Client: The target is a bacterial PARP catalytic domain-containing protein: MIAFHGTDRTSASNIVGTPSNIDVKRGGGELGRGFYLGENIALAASLSRGKFGTNGVVIKFDIDDSAYVSLNTKVLNRRQYVYRLWQSLITRSRAFQHLFNVDVVCAPFATIDFSYQYKFESQNAQSTLNNNSIKQIL

The starting minibinder is: MTKREAREMIEEIKEELVEMKANVARIRAEVEARGGEDEEEDLADVADLEELLREFEEDLRDYREEVEESEGGDDEEGEFDFWAFRARRHQ

The predicted pose of the binder on its target:
């Protein structure tokens, strides 16, 4: 499973280092606290440059397919009313982890319907990111 | 949206609310088991989530009644919009 993460150079060095040290509790985004990957490399590049300027980089994740499939995934489909319902809960509950009670949440970006994002939120998901993936700074 | 489509949407939201309530209940149990100095503040935040979920359930129940009371056949287009209904109710 191939996906991309936009970040700054310092964070990227830590993420691709040995041992890999991703901490799902430090991240955040549209689906709440967690570590985010996106399927679209151009979008990841655009977001990292918008946030970090010339210090922005993209990491390619190649996650072992068997390890990924063993994770529990919640897919939020493109039905706006279901996605909007969860966003209401997330907005009210910014302090809490594991609102979805799964390993990974897969959903479209709220403003870009053509691209999926993946939020890794559990300790099992963290272990898969750190231990069962090849990571390359692009 | 037709009345049939509105009923389908209502059932989907209802199913999602069941999952949300289960997740919030787990969070409450975790806060209570952990305790600590932040327990009172965290329980207040949990209560806010529980109130939001009750509010959604009430809104959904009342919206279903409005959909069923509307004139027209199940496959006729109508003005069915849960979020507009909710917005009017909470002005």
């Amino acid at each position: 499973m191939i996906a991309f993460h936009g970040t700054d150079r310092t964070s990227a060095s830590n993420i691709v280092g040995t041992p890999s040290n991703i901490d799902v509790k430090r991240g955040g985004g549209e689906l709440g606290r967690g570590f985010y990957l996106g399927e679209n490399i151009a979008l990841a590049a655009s977001l990292s440059r918008g946030k970090f300027g010339t210090n922005g980089v993209v990491i390619k994740f190649d996650i072992d397919d068997s390890a990924y499939v063993s994770l529990n995934t919640k897919v939020l489909n493109r039905r706006q009313y279901v996605y909007r319902l969860w966003q209401s809960l997330i907005t009210r509950s910014r302090a809490f982890q594991h609102l979805f009670n799964v390993d990974v949440v897969c959903a479209p970006f709220a403003t870009i319907d053509f691209s999926y994002q993946y939020k890794f939120e559990s300790q099992n998901a963290q272990s898969t990111l750190n231990n069962n993936s090849i990571k390359q700074i692009l | 949206m037709t009345k049939r489509e509105a009923r389908e949407m209502i059932e989907e939201i209802k199913e999602e609310l069941v999952e949300m309530k289960a997740n919030v209940a787990r969070i409450r149990a975790e806060v209570e088991a952990r305790g600590g100095e932040d327990e009172e503040e965290d329980l207040a935040d949990v209560a806010d989530l529980e109130e939001l979920l009750r509010e959604f359930e009430e809104d959904l129940r009342d919206y279903r009644e409005e959909v069923e009371e509307s004139e027209g056949g199940d496959d006729e287009e109508g003005e069915f919009d849960f979020w507009a209904f909710r917005a009017r109710r909470h002005q």

Consultant: Every structure and binding outcome discussed here is a computational prediction, not a measurement.

Client: Is predicted binding lower or higher after the binder mutations R26Q and L52M?

Consultant: Much lower. R26, in the binder's first helix, hydrogen-bonds to target N101, while L52, in the second, lies against target S88, L89 and R92. Glutamine has less reach than arginine, and methionine is more flexible than leucine. Either could matter, but the variant cannot be placed reliably on the target.

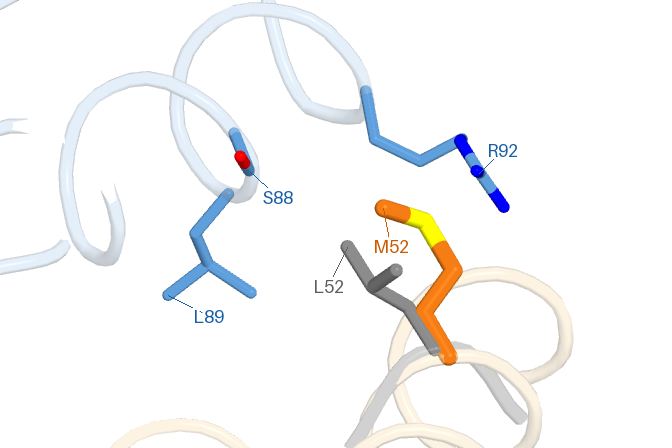
L52M near target S88, L89 and R92, with the variant laid onto the earlier pose, the old side chain gray, the new one orange and target residues blue. Each close-up shows one of several predicted models, with close polar atoms joined by dashes; the text goes by what most predictions agree on, which may be fewer bonds.

Client: Is predicted binding preserved in the M20A, R26H variant?

Consultant: No, it is sharply reduced. Binder M20, in the first helix, covers the target's hydrophobic L85, W86 and L89. Alanine would probably leave a gap there, and histidine may fall short of target N101. With both changed and the binding position uncertain, neither can be singled out.

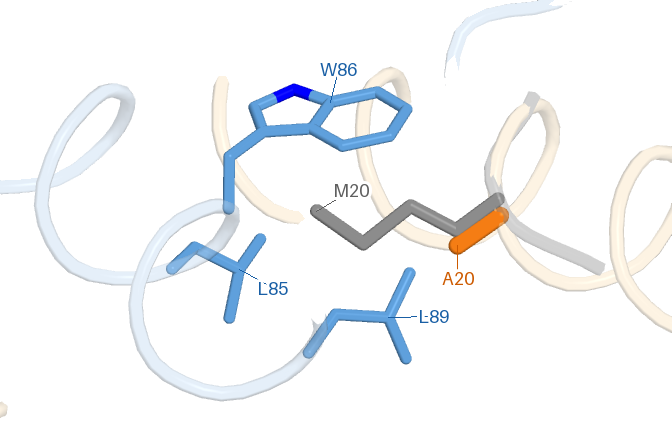
M20A near target L85, W86 and L89, with the variant laid onto the earlier pose.

Client: Assume M9L and L52Y are introduced. Is binding predicted to drop?

Consultant: Yes, it is predicted to drop. Binder M9, early in the first helix, rests on target Y81. Leucine branches where methionine is slender, and tyrosine at binder position 52 may crowd target S88, L89 and R92. These are only possibilities, since no dependable arrangement emerges.

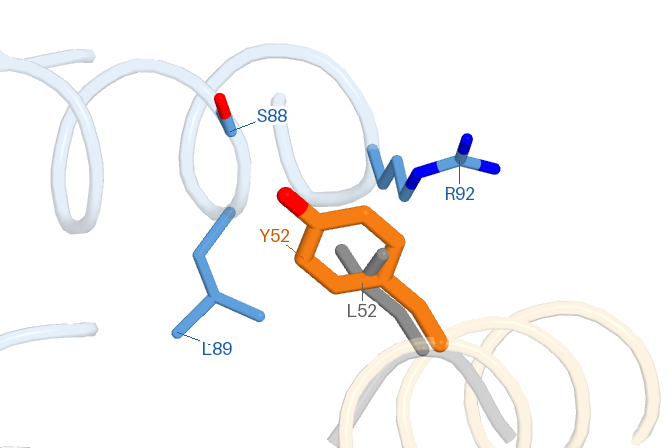
L52Y beside target S88, L89 and R92.

Client: What is the net effect of altering the current lead with M9E and W83F?

Consultant: A net loss in predicted binding. Binder E9 still meets target Y81, and F83, in the third helix, touches target Y81, R84 and L85 just as tryptophan does. The contacts don't explain the loss, though a charge beside the Y81 ring could be unfavorable. The starting design remains the current lead.

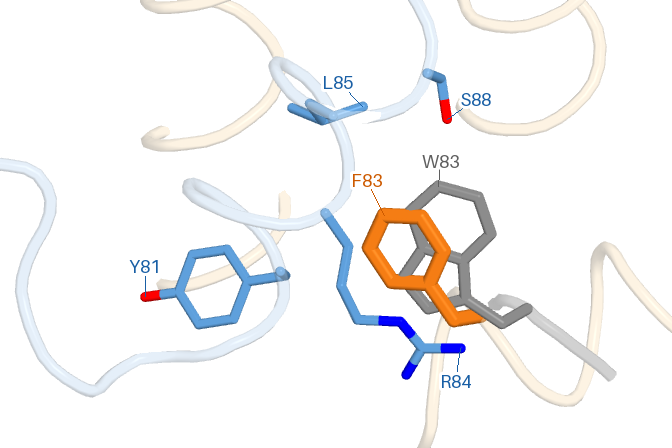
W83F beside target Y81, R84, L85 and S88.

Client: Should the W83F, H90R variant be considered a downgrade from the current lead?

Consultant: No, it is a predicted upgrade, and both mutations carry forward. Binder F83 keeps the contacts with target Y81, R84 and L85, so a smaller aromatic ring appears sufficient. Binder position 90 lies in a loop and has no lasting hold on the target as either histidine or arginine. The contacts don't reveal which mutation helps.

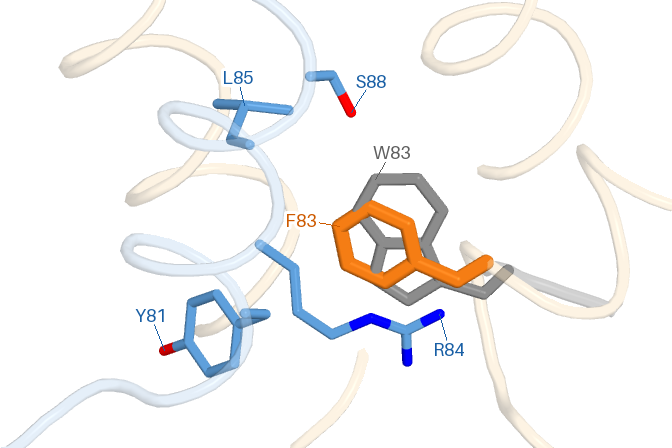
W83F beside target Y81, R84, L85 and S88.

Client: Is the F56M, F83Y variant expected to keep, gain or lose binding?

Consultant: It is expected to lose a great deal. Binder F56, in the second helix, sits against target L85 and S88, and F83 shares L85. Methionine gives up a flat, rigid ring, while tyrosine brings a polar hydroxyl to a largely hydrophobic patch. Either might disturb it, but the modelled complex is too uncertain to say.

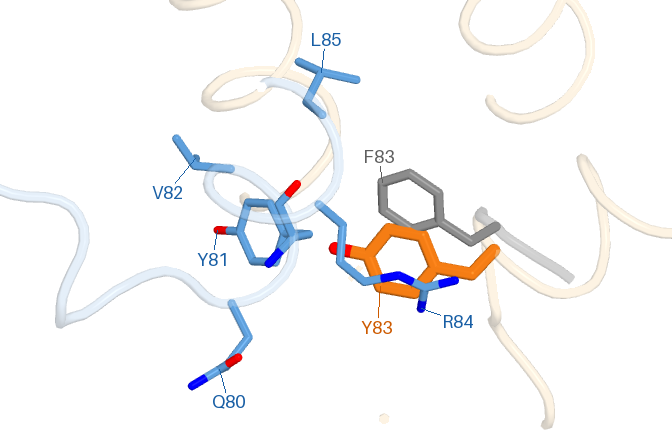
F83Y near target Q80, Y81, V82, R84 and L85, with the variant laid onto the earlier pose.

Client: Is predicted binding lower or higher after F56V with F83Y?

Consultant: Much lower. Binder V56 keeps target L85 but no longer reaches S88. Binder Y83 gains a hydrogen bond to the backbone of target Y81 and still touches R84, yet it leaves L85, as does binder I13. I infer that the new bond cannot make up for poorer coverage of L85, although the two mutations' shares are unknown.

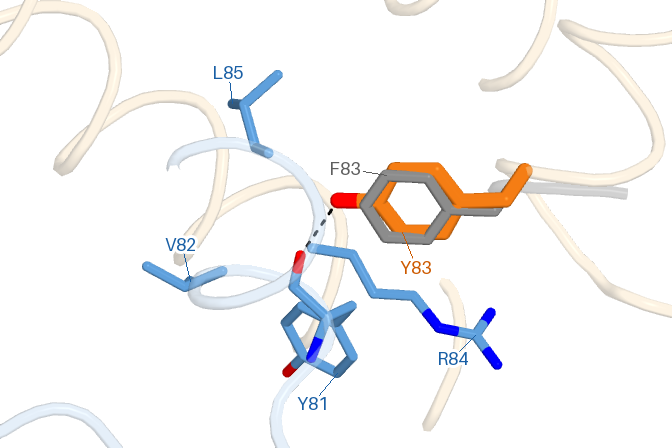
F83Y beside target Y81, V82, R84 and L85.

Client: Is predicted binding preserved in the I13M, N23F variant?

Consultant: No, it falls steeply. Both positions are in the binder's first helix, where I13 nestles against target Y81 and L85, and N23 hydrogen-bonds to the backbone of target L99. A phenylalanine side chain cannot make that bond, and methionine reshapes the hydrophobic contact. No trustworthy placement is available to separate those effects.

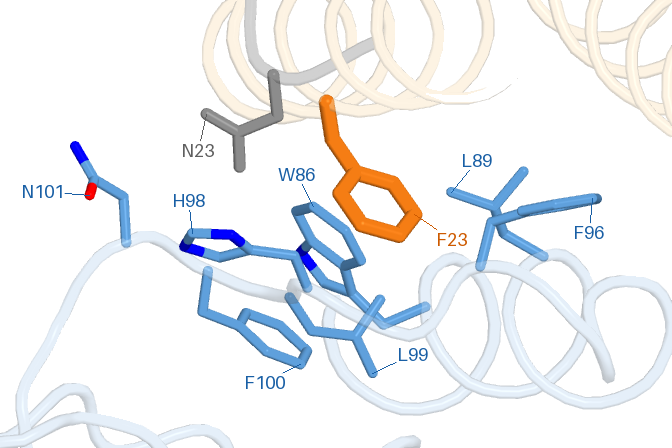
N23F near target W86, L89, F96, H98, L99, F100 and N101.

Client: Assume the next step introduces R26D and V46F. Is binding predicted to drop?

Consultant: Yes, it is predicted to drop sharply. In the current lead, binder R26 hydrogen-bonds to target N101 and the backbone of H98. Aspartate is short, oppositely charged and a poor substitute as a donor. Binder V46, in the second helix, meets target F96, where a ring may be too bulky. The variant's position is unresolved, so both explanations are tentative.

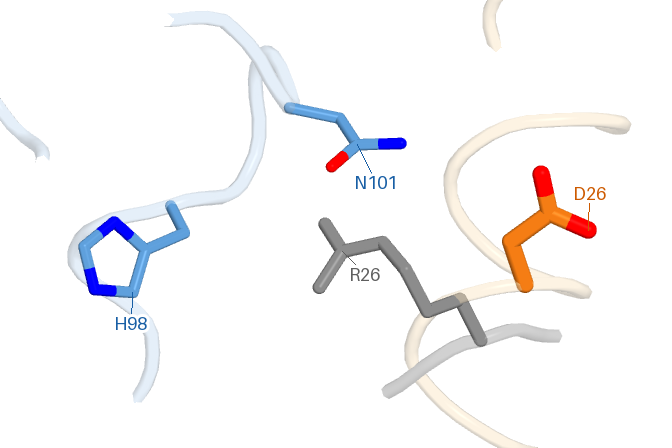
R26D near target H98 and N101.

Client: What is the net effect of M9E alone on the current lead?

Consultant: A large net loss in predicted binding. Binder E9 still touches target Y81, but farther along the helix R26 loses its hydrogen bond to target N101. This step isolates the mutation, and suggests that a carboxylate suits the aromatic ring less well than methionine does, perhaps unsettling the whole helix.

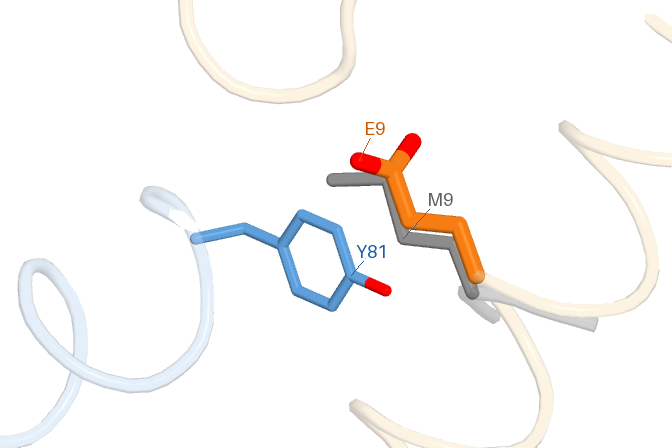
M9E beside target Y81.

Client: Should the N23D, L53F variant be considered a downgrade?

Consultant: Yes, a major predicted downgrade. Aspartate has the shape of binder N23 but lacks its amide donor, which may cost the bond to the backbone of target L99. Binder L53, in the second helix, touches target L89, and phenylalanine may overfill that space. The complex is too poorly defined to blame either one.

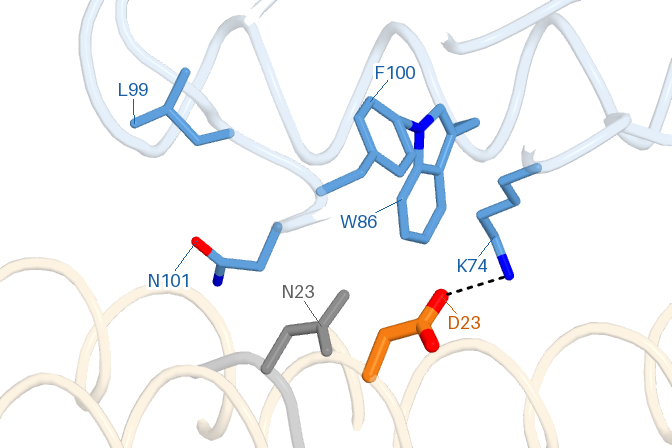
N23D near target K74, W86, L99, F100 and N101.

Client: Is the M9D variant expected to keep, gain or lose binding?

Consultant: It is expected to lose binding, though less severely than with M9E alone. Binder D9 stays against target Y81, but binder E12, a helical turn away, loses its hydrogen bond and other contact with that tyrosine. Both acids may be poor partners for the ring, and may also repel E12.

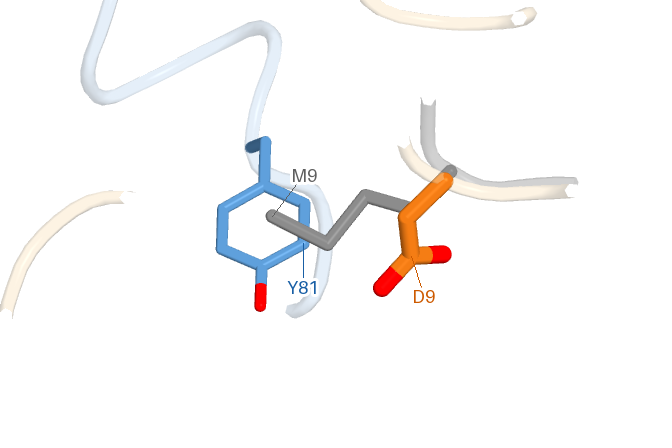
M9D beside target Y81.

Client: Is predicted binding lower or higher after E12W?

Consultant: Much lower. Binder E12 forms a salt bridge with target R79 and a hydrogen bond with Y81, lying against both. Tryptophan removes the negative charge and adds bulk. The variant has no reliable placement, but the result suggests that this spot needs polar pairing more than added hydrophobic surface.

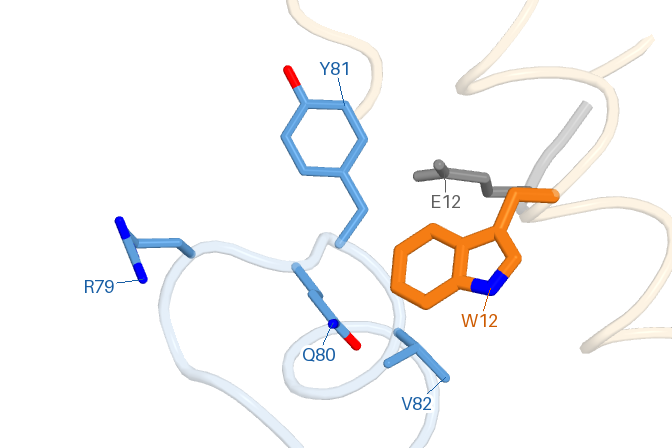
E12W near target R79, Q80, Y81 and V82.

Client: Is predicted binding preserved in the L49Q variant?

Consultant: Preserved and greatly improved, making this the current lead. Binder L49, in the second helix, touches target L89, R92, S93 and F96. Glutamine keeps L89 and F96, trades R92 and S93 for T91, and hydrogen-bonds to the backbone of L89. Binder D45 also gains a hydrogen bond to target S93. The amide probably satisfies an exposed backbone group where the target's helix ends, which leucine cannot do.

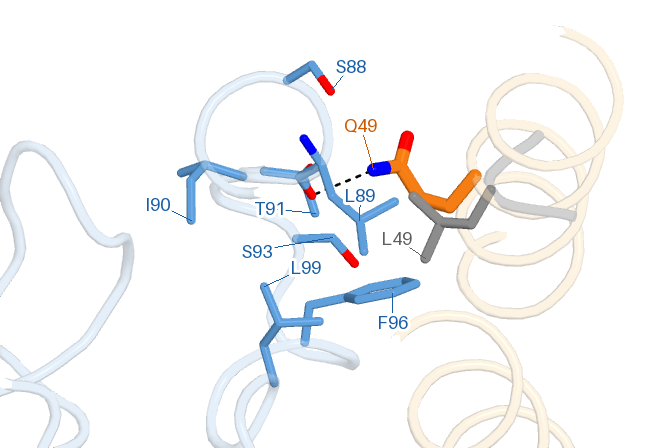
L49Q among target S88, L89, I90, T91, S93, F96 and L99.

Client: Assume M9E is introduced into this lead. Is binding predicted to drop?

Consultant: Yes, it is predicted to drop sharply. Binder E9 retains contact with target Y81, but binder N23 loses a hydrogen bond to the backbone of target F100. Once again a distant bond goes, consistent with an acid at this position disturbing how the first helix sits.

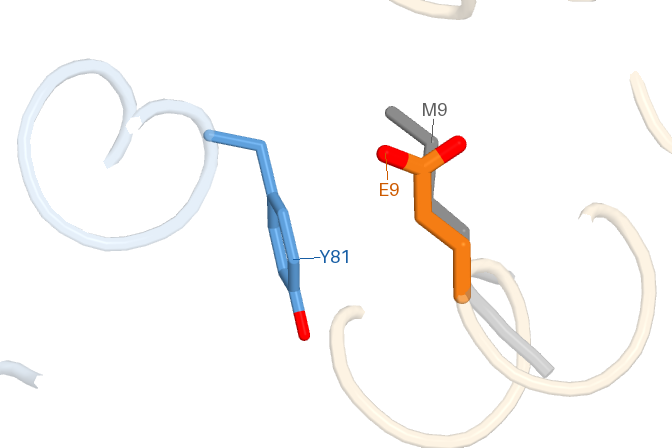
M9E beside target Y81.

Client: What is the net effect of altering the current lead with V18A?

Consultant: A large net loss in predicted binding. Binder position 18, in the first helix, makes no consistent target contact with either side chain. Even so, binder D45 swaps its hydrogen bond to target S93 for a salt bridge with R94, and binder Q49 leaves target F96. An indirect shift of the helices is possible, but the contacts don't show how alanine would cause it.

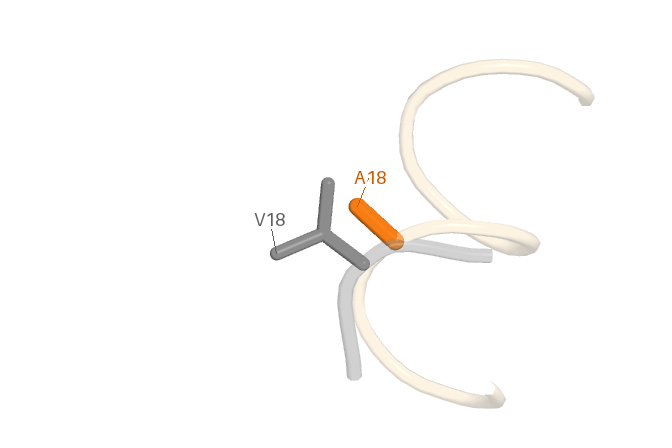
V18A, with no target residue close enough to be drawn.

Client: Which design comes out best overall?

Consultant: The one carrying L49Q, W83F and H90R, which is predicted to bind far better than the start and has a confidently modelled interface: MTKREAREMIEEIKEELVEMKANVARIRAEVEARGGEDEEEDLADVADQEELLREFEEDLRDYREEVEESEGGDDEEGEFDFFAFRARRRQ

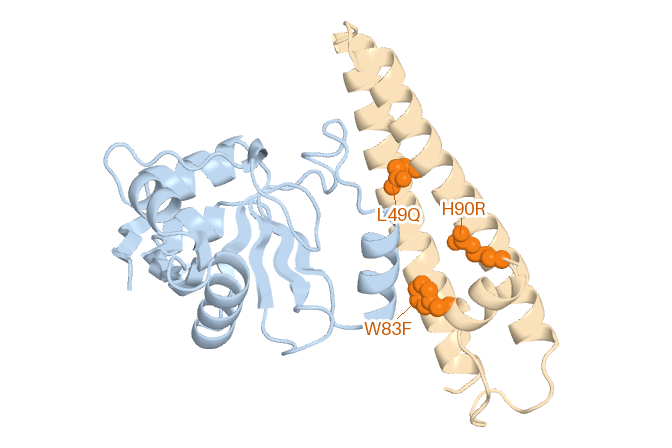
The final complex, with the target pale blue, the binder pale orange and the side chains that differ from the start as orange spheres.

Client: What does this target want from a binder?

Consultant: The predictions favor a hydrophobic center covering target Y81, L85, W86 and L89. Binder M9, I13, L17, M20, L52, L53, F56 and F83 supply it, while binder I27 and V46 cover target F96.

Around that center, they favor well-placed polar groups. Binder Q49 bonds to the backbone of target L89, the clearest gain from a single mutation. Binder N23 and R26 bond to the target loop from H98 to N101, and binder D45 to target S93. Acidic side chains meet the target's positive charges: binder E12 pairs with R79, E16 and E19 with K74, and D38, E41 and D42 with R94.

They disfavor acids at binder position 9, tryptophan at 12 and alanine at 18, even though that last position lies off the interface. More tentatively, because these changes come only in pairs, they favor keeping hydrogen-bond donors at 23 and 26 and phenylalanine at 56 and 83, and avoiding alanine at 20 or bulky rings at 46, 52 and 53.